# Tuning an antibody against a Thiodictyon dehydratase

The surface this antibody covers on hydroxymyristoyl-ACP dehydratase from Thiodictyon has three parts: a glycine-rich stretch near the N-terminus, one face of a helix, and the loop that follows that helix. All structures and binding effects here are computed, and none is an experimental measurement.

Target: MSGAGGFVIPGRHPALAGHFPNLPVVPGSLILEQVLAAWDGPFYALAFAKFHAPLSPNEPVQVRFEPPAGGAARADGLVAFRCLRANELICSGLIRVAPAQ

Starting Fv: VH: EVQLQESGPSLVKPSQTLSLTCSVTGDSVARYTWSWIRKFPGNKLEYMGYISPTGTADYHPSLKSRISITRDTSKNQHYLQLSSVTTEDTATYYCANRGSRYWGEGTLVTVSA VL: DIVLTQSPATLSVTPGDSVSLSCRASQSIGNLLHWYQQKSHESPRLLIKYATTRMSGIPSRFSGSGSGTDFTLSINSVETEDFGMYFCQQRLVLPRTFGGGTKLEIK

The predicted pose of the binder on its target:
């Protein structure tokens, strides 16, 4: 895995308000917004995402892209992403960064 | 290649809303995350917030009550609105993409009675 | 917010000197730090991404090092076009805060 990025969702994030005050879980849509914010290149579509484990607020997450942004485009226009809490995979998927063939 | 150009008024009165436009050429505004950054007198930079490719925005917590970042894909533009300005909002305002490869030229906005 | 502390605030040098600029983060940010140059009346220019990766077109006299909380931008043999402001920016958490800057000026 190459390419670097990351995020931390603070406990006070507006998307977390009001639903599970004692056991907050970061919504998958918020995780995906952070993945997109970590991608340095153009974005065309989310091909798919898979959520392997729940994420709590204030947990640092590494985002890795294969291939990294700014490198040579893959022939299929897709980039894999993985979100890791320490060494645990919490989210993975593919984004489309070039027009579909 | 992507190019960015800020536009808007150079003088805004206190308590008014500052409104700036970033015009994008070379690619669709919808393909990138766009940020607004400002530089105060004294060479201090502040990250203000962003808008993502899905149209979702998020902001510096200190600005959240008075900032809005939006976009119009048909005009290929994105926008900054900052309400209830004071003289402390006097700065040069830049739009940039998330990767910081593309920057606008910046526009000086003075907030003065 | 993550605070980035840049030192020194001002660095006065003669062309040909080699210098190091420091950026320290209030918590570990891994390698998620960018370095920018801003000359008078210009937009910021990204020099180094992810602590160590020099952007295309940036002269080899610029290099970045460090990880975690302590980062360094090095300029080997400063040239006259290098004078200006230098900023670091963390990219771990939103908002992506900047350091206070180091002014590199002619002695």
């Amino acid at each position: 895995m190459s390419g670097a990025g990351g995020f931390v969702i603070p406990g006070r994030h507006p998307a977390l308000a009001g639903h599970f005050p004692n056991l907050p879980v970061v919504p998958g849509s918020l995780i995906l917004e952070q993945v997109l914010a970590a991608w340095d290149g153009p974005f065309y579509a989310l091909a798919f995402a898979k959520f392997h484990a729940p994420l709590s607020p204030n947990e640092p997450v590494q985002v890795r892209f294969e291939p990294p942004a700014g490198g040579a485009a893959r022939a299929d226009g897709l980039v894999a992403f993985r979100c890791l809490r320490a060494n645990e995979l919490i989210c993975s998927g593919l984004i489309r960064v070039a027009p579909a063939q | 290649e992507v190019q960015l150009q800020e536009s808007g008024p150079s003088l805004v009165k206190p308590s008014q809303t500052l409104s700036l436009t970033c015009s994008v050429t070379g690619d669709s505004v919808a393909r990138y995350t766009w940020s607004w950054i400002r530089k105060f007198p004294g060479n201090k930079l502040e990250y203000m917030g962003y808008i993502s490719p899905t149209g979702t925005a998020d902001y510096h917590p200190s600005l959240k009550s008075r900032i809005s970042i939006t976009r119009d894909t048909s005009k290929n533009q994105h926008y900054l609105q900052l309400s209830s300005v004071t003289t402390e909002d006097t700065a040069t305002y830049y739009c940039a993409n998330r990767g910081s490869r593309y920057w606008g030229e910046g526009t000086l906005v003075t907030v003065s009675a | 917010d993550i605070v980035l502390t840049q030192s020194p605030a001002t660095l006065s040098v003669t062309p040909g000197d080699s210098v190091s600029l420091s950026c320290r983060a209030s918590q570990s940010i891994g390698n998620l730090l960018h370095w920018y140059q801003q000359k008078s009346h210009e937009s910021p220019r990204l020099l180094i991404k992810y602590a160590t990766t020099r952007m295309s077109g940036i002269p080899s006299r610029f290099s970045g090092s460090g990880s975690g909380t302590d980062f360094t931008l090095s300029i080997n043999s400063v040239e006259t076009e290098d004078f200006g402001m230098y900023f670091c920016q963390q990219r771990l958490v939103l908002p992506r805060t900047f350091g206070g800057g180091t002014k590199l000026e002619i002695k």

Numbering runs sequentially along each chain. Antibody residues are marked VH or VL, and the rest belong to the target.

At the start, CDR-H1 lies along G41 to Y44, CDR-H2 gathers around E33, and CDR-H3 reaches A37, A38 and D40. VL covers A4, G5 and V8. Each round alters the working design, the best so far, and is judged against it.

## Round 1: VH N97I

When VH N97I is applied, predicted binding weakens sharply. This CDR-H3 asparagine only grazes D40, and the variant gives no reliable model of the complex. So light a contact doesn't explain the loss, though the polar side chain may help shape the loop. We keep asparagine.

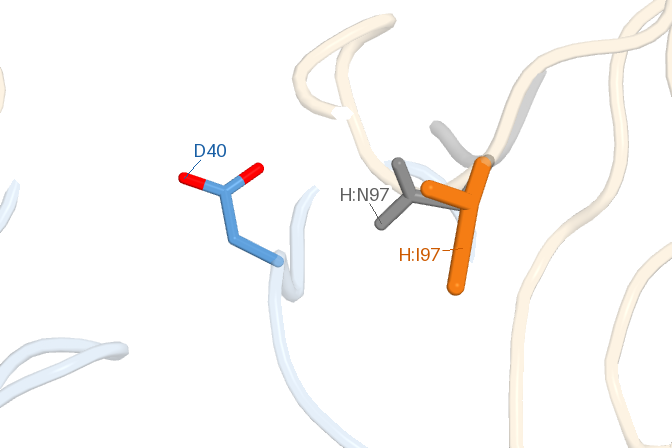
VH N97I near D40, laid onto the earlier pose, with the old side chain gray, the new one orange and target residues blue. Dashes in these pictures mark polar contacts in a single prediction; the description keeps to bonds found in a majority of the models.

## Round 2: VH R31L and Y32L

Computationally, the binder carrying VH R31L and Y32L compares unfavorably with the working design. In CDR-H1, VH R31 rests on P42 and Y44 and makes a backbone hydrogen bond with F43, while VH Y32 covers G41 and P42. The variant can't be placed with confidence. Losing an aromatic ring against proline could be costly, but the two changes aren't tested separately, and both are dropped.

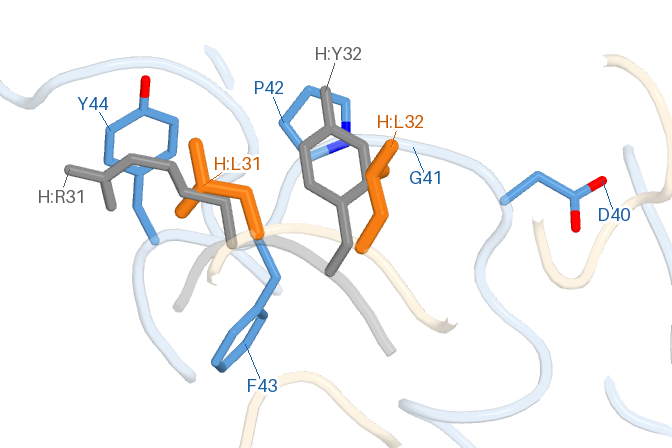
VH R31L and Y32L with target residues D40 to Y44.

## Round 3: VH R31Y

The complex with VH R31Y is predicted to be looser than the working design's. No dependable pose emerges to show what becomes of the contacts with P42, F43 and Y44. A broad, rigid ring may fit poorly where arginine's flexible stem lies. Arginine stays.

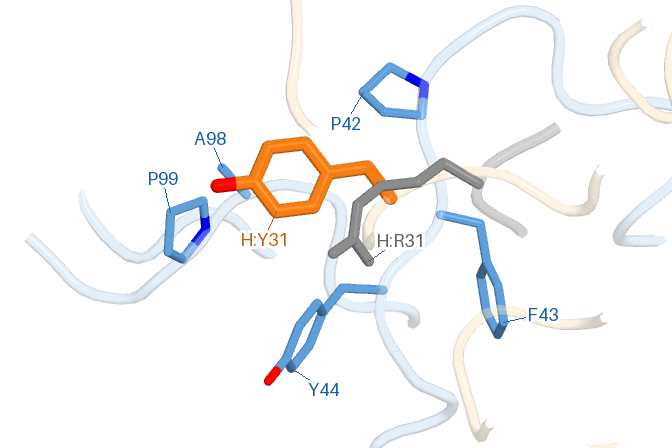
VH R31Y with target residues P42, F43, Y44, A98 and P99.

## Round 4: VH S52E and VL L92V

The variant with VH S52E and VL L92V is predicted to bind much worse. VH S52 hydrogen-bonds to E33, and VL L92 in CDR-L3 leans on V8. The new binding mode is uncertain, but glutamate would put a negative charge beside E33, and valine has less reach toward V8. Either could hurt, and neither is kept.

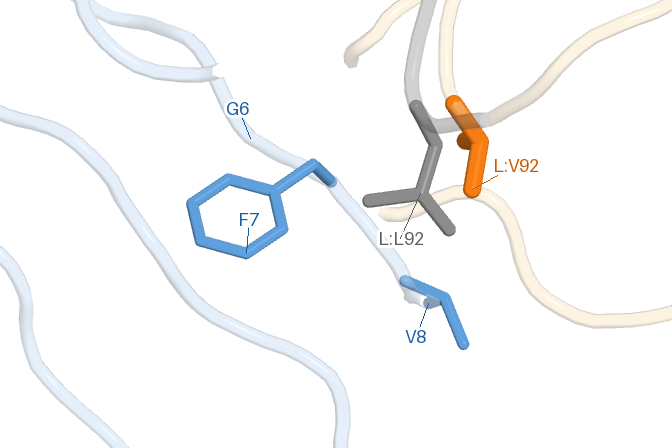
VL L92V laid onto the earlier pose, beside G6, F7 and V8.

## Round 5: VH R31G

With VH R31G, the hold on the target is expected to weaken greatly. Glycine leaves no side chain to cover P42 and Y44, and its flexibility may unsettle the backbone that pairs with F43. That is an inference, since the model finds no convincing placement. The change is discarded.

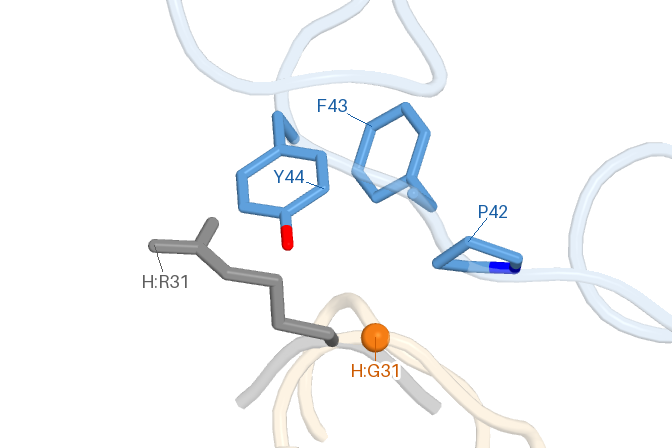
VH R31G beside P42, F43 and Y44.

## Round 6: VH R31L and VL V93T

In the computation, the binder carrying VH R31L and VL V93T comes out ahead of the working design. VH L31 retains arginine's packing on P42 and Y44 and its backbone bond to F43. In CDR-L3, threonine touches V8 as valine does and adds a hydrogen bond to its backbone. Next door, VL L92 gains contact with F7.

Threonine plausibly suits this spot because it offers valine's shape with a hydroxyl, though neither change is tested alone. Leucine's fit suggests that VH 31 needs a flexible hydrocarbon stretch more than a charge, and casts suspicion on VH Y32L in round 2. Both changes enter the working design.

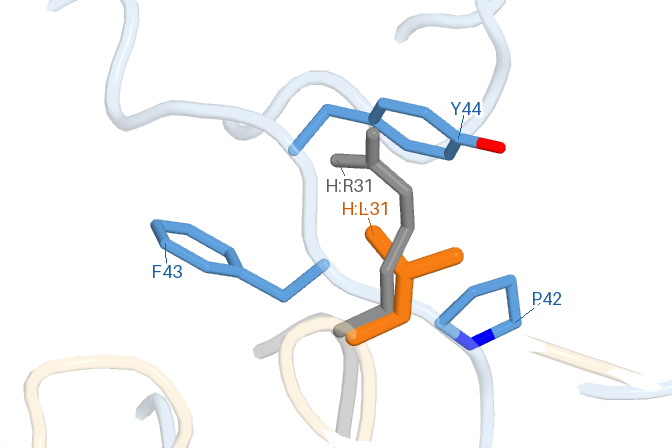
VH R31L with P42, F43 and Y44.

## Round 7: VH G99V

The complex bearing VH G99V is predicted to be tighter. This CDR-H3 glycine hardly reaches D40, whereas valine packs against it. The added side chain probably fills a gap and may also stiffen the loop. This single change is carried forward.

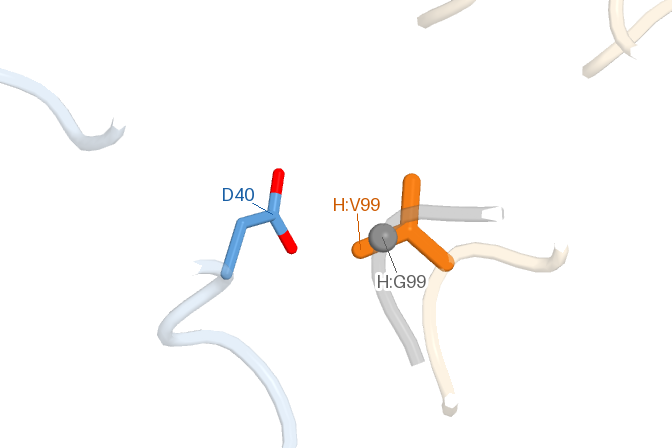
VH G99V next to D40.

## Round 8: VL L92M and L94N

The variant with VL L92M and L94N is expected to bind worse. Methionine keeps the packing and backbone bond with V8 but loses F7. Asparagine gives up leucine's faint touch on R12 and finds no lasting partner.

Hydrogen bonds also disappear from VH Y50 to Q34, VH T56 to E33 and VH D58 to H13, suggesting that CDR-L3 influences how VH sits. Both leucines stay.

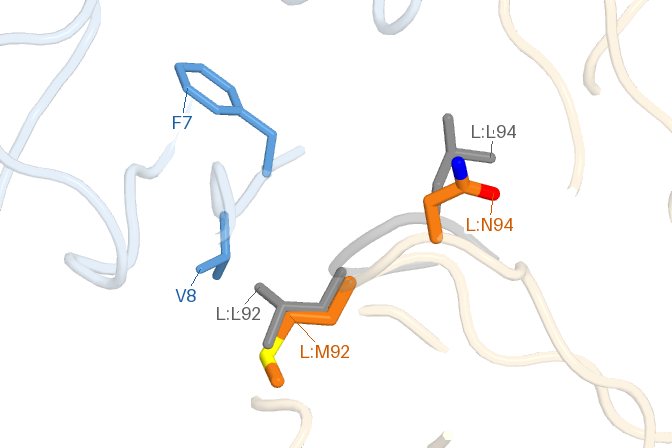
VL L92M and L94N with F7 and V8.

## Round 9: VH T54I and D58N

When VH T54I and D58N are applied, modelled binding weakens. Isoleucine trades a hydrogen bond to E33 for packing on L36 and F43, and VH T56 slips off E33 too. Asparagine loses aspartate's hydrogen bond to H13. The new hydrophobic contact apparently fails to cover these losses, whose separate costs are unknown. The pair is set aside.

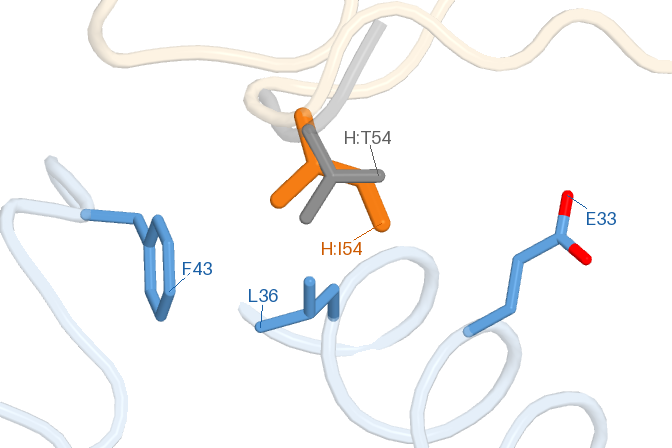
VH T54I among E33, L36 and F43.

## Round 10: VL G30S

Computationally, the binder carrying VL G30S is comparable to the working design. Neither residue at this CDR-L1 position makes sustained contact with the target. VL Y50 picks up packing on G3 without evident benefit, so glycine remains.

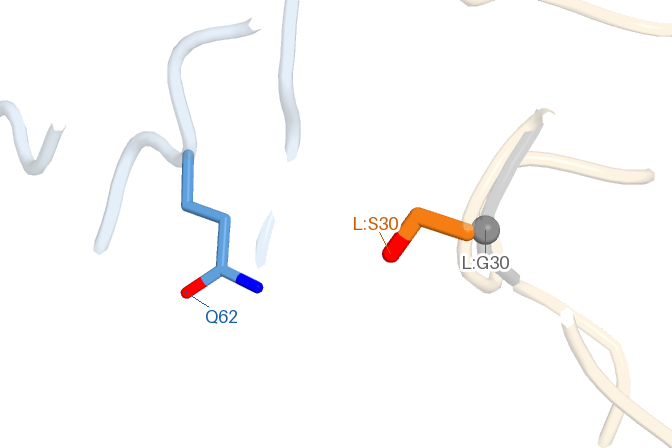
VL G30S with target residue Q62.

## Round 11: VH P53Y and VL Y50D

The complex with VH P53Y and VL Y50D is expected to be far looser. Like proline, VH Y53 touches F43, and it adds packing on L36 and a hydrogen bond to the G41 backbone. In CDR-L2, however, VL Y50 packs on A4 and G5 and bonds to the A4 backbone, while its replacement merely brushes G3 and A4.

The binder shifts, VL L92 and T93 lose their hydrogen bonds to V8, and VH T56 loses its packing on E33. Extra bulk at one site or a missing ring at the other could be responsible. Neither change is kept.

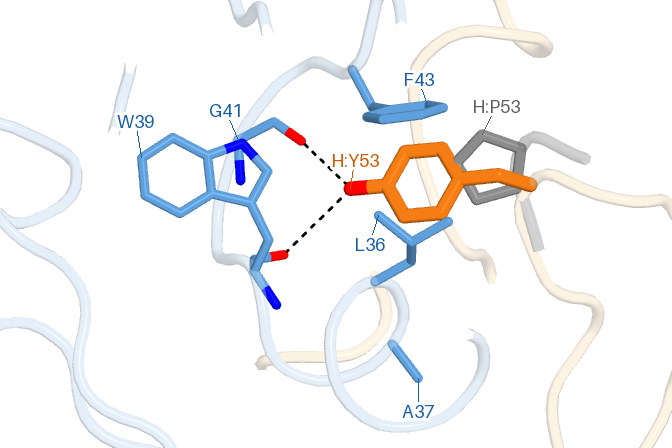
VH P53Y with L36, A37, W39, G41 and F43.

## Round 12: VH P53R and VL L32R

The variant with VH P53R and VL L32R is predicted to bind far worse. VH P53 sits on F43, and VL L32 in CDR-L1 lies over G5 and G6. There is no trustworthy structure for the variant, but long, charged side chains seem ill suited to these close, uncharged contacts. The working design stands.

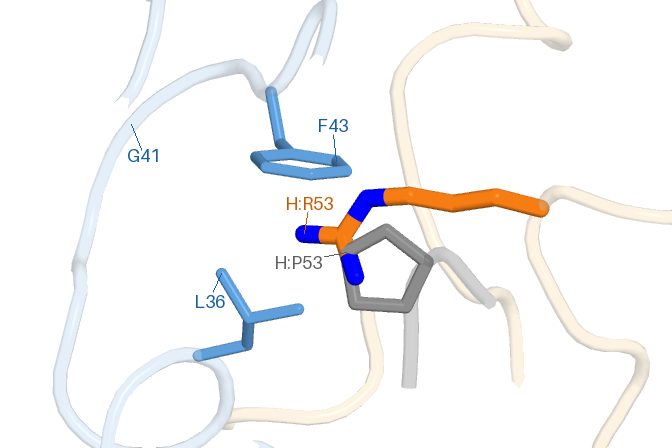
VH P53R near L36, G41 and F43.

## Round 13: VH S52T

With VH S52T, predicted binding stays about the same. Threonine preserves serine's hydrogen bond to E33, although VH T56 loses its own. Either small hydroxyl side chain seems to serve here, and serine is retained.

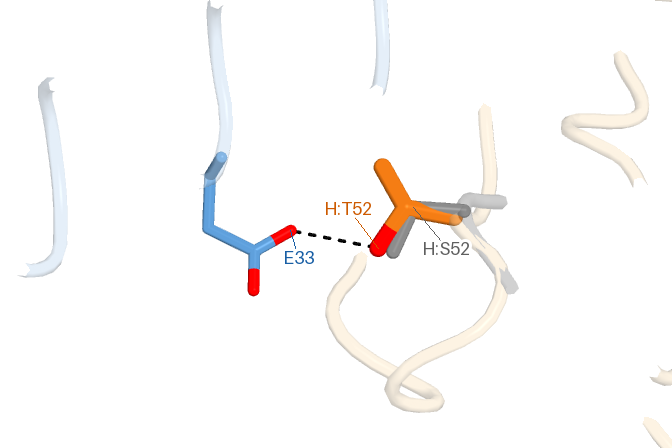
VH S52T beside E33.

## Round 14: VH Y32V and VL L32N

By computation, the binder carrying VH Y32V and VL L32N falls behind the working design. Valine scarcely reaches G41 and P42, which tyrosine covers. Asparagine swaps packing on G5 and G6 for a hydrogen bond to the G6 backbone, and VL L92 gains contact with G6.

Along the helix, VH Y50 lets go of Q34 and A37, and VH R98 loses its bond to the A37 backbone. As in round 2, the VH Y32 ring may be missed, though again it isn't changed alone. Both changes are dropped.

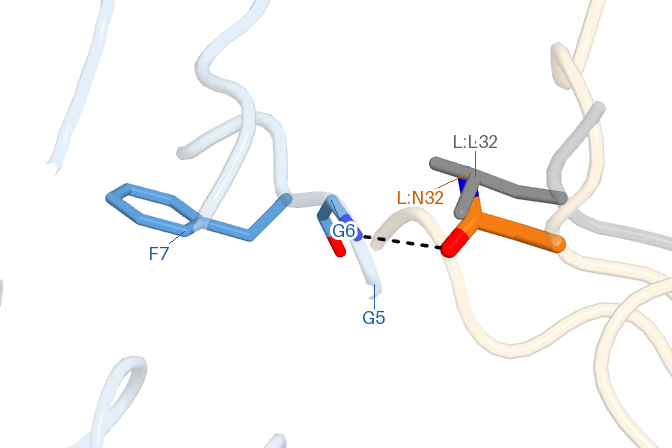
VL L32N with G5, G6 and F7.

## Round 15: VL N31D

The complex bearing VL N31D is predicted to be about as tight as the working design's. This CDR-L1 asparagine skims M1 and G3, and aspartate skims only G3. A new charge seems to matter little at this fringe, and asparagine stays.

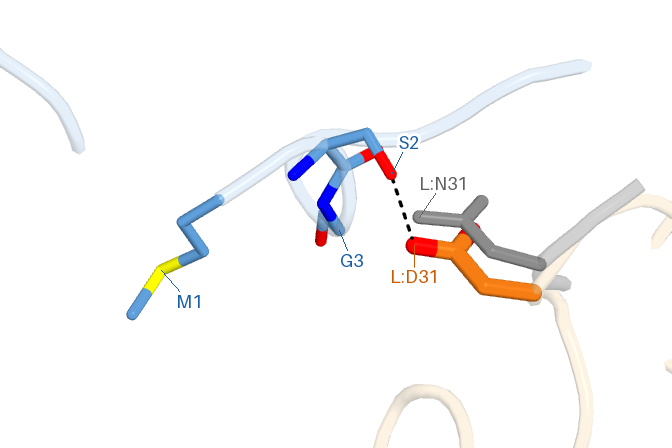
VL N31D near M1, S2 and G3.

## Round 16: VH D58T and VL R91K

The variant with VH D58T and VL R91K is predicted to bind better. Threonine gives up the hydrogen bond to H13 and only just touches it, while lysine, like arginine, grazes G6. Hydrogen bonds from VH Y50 to Q34 and VL Y50 to A4 also vanish.

These contacts don't explain the gain, and neither change can be credited alone. The H13 bond is evidently dispensable here, which points tentatively to VH T54I as the trouble in round 9. Both changes are kept.

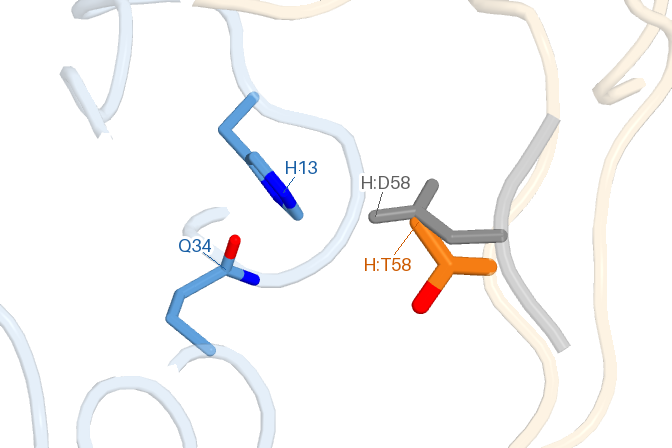
VH D58T with H13 and Q34.

## What this target wants

The best design carries VH R31L, D58T and G99V with VL V93T and R91K. It is predicted to bind far better than the starting Fv, with a confidently modelled interface.

Final Fv: VH: EVQLQESGPSLVKPSQTLSLTCSVTGDSVALYTWSWIRKFPGNKLEYMGYISPTGTATYHPSLKSRISITRDTSKNQHYLQLSSVTTEDTATYYCANRVSRYWGEGTLVTVSA VL: DIVLTQSPATLSVTPGDSVSLSCRASQSIGNLLHWYQQKSHESPRLLIKYATTRMSGIPSRFSGSGSGTDFTLSINSVETEDFGMYFCQQKLTLPRTFGGGTKLEIK

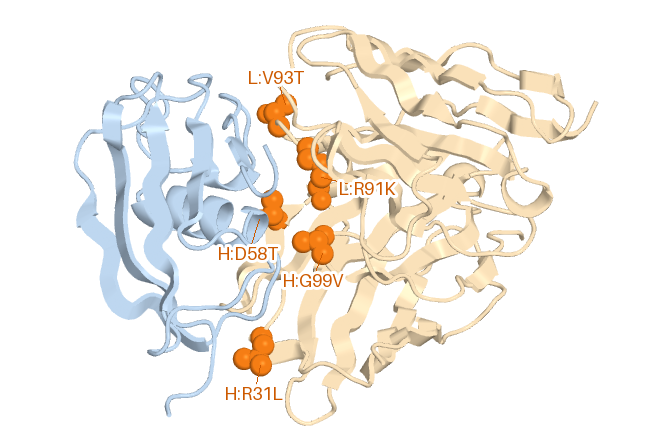
The final complex, with the target pale blue, the binder pale orange and side chains that differ from the start as orange spheres.

Along G41 to Y44, the predictions favor leucine at VH 31, with its backbone paired to F43, an aromatic ring at VH 32 and compact proline at VH 53. At E33 they favor small hydroxyl side chains at VH 52 and 54, with VH T56 packed alongside. VH R98 rests on A37, and D40 takes packing from valine at VH 99 and a salt bridge from framework residue VL K49.

On the N-terminal stretch, the favored designs lay VL L32 and Y50 over the glycines, VL L92 against F7 and V8, and VL T93 where it can bond to the V8 backbone. VL L94 packs on H13 and P14, and VH K64 also meets P14.

The predictions argue against glycine or tyrosine at VH 31 and isoleucine at VH 97. Less certainly, because these changes come in pairs, they discourage an acid facing E33, bulk at VH 53, a smaller residue at VH 32, and polar or charged replacements for VL L32 and Y50.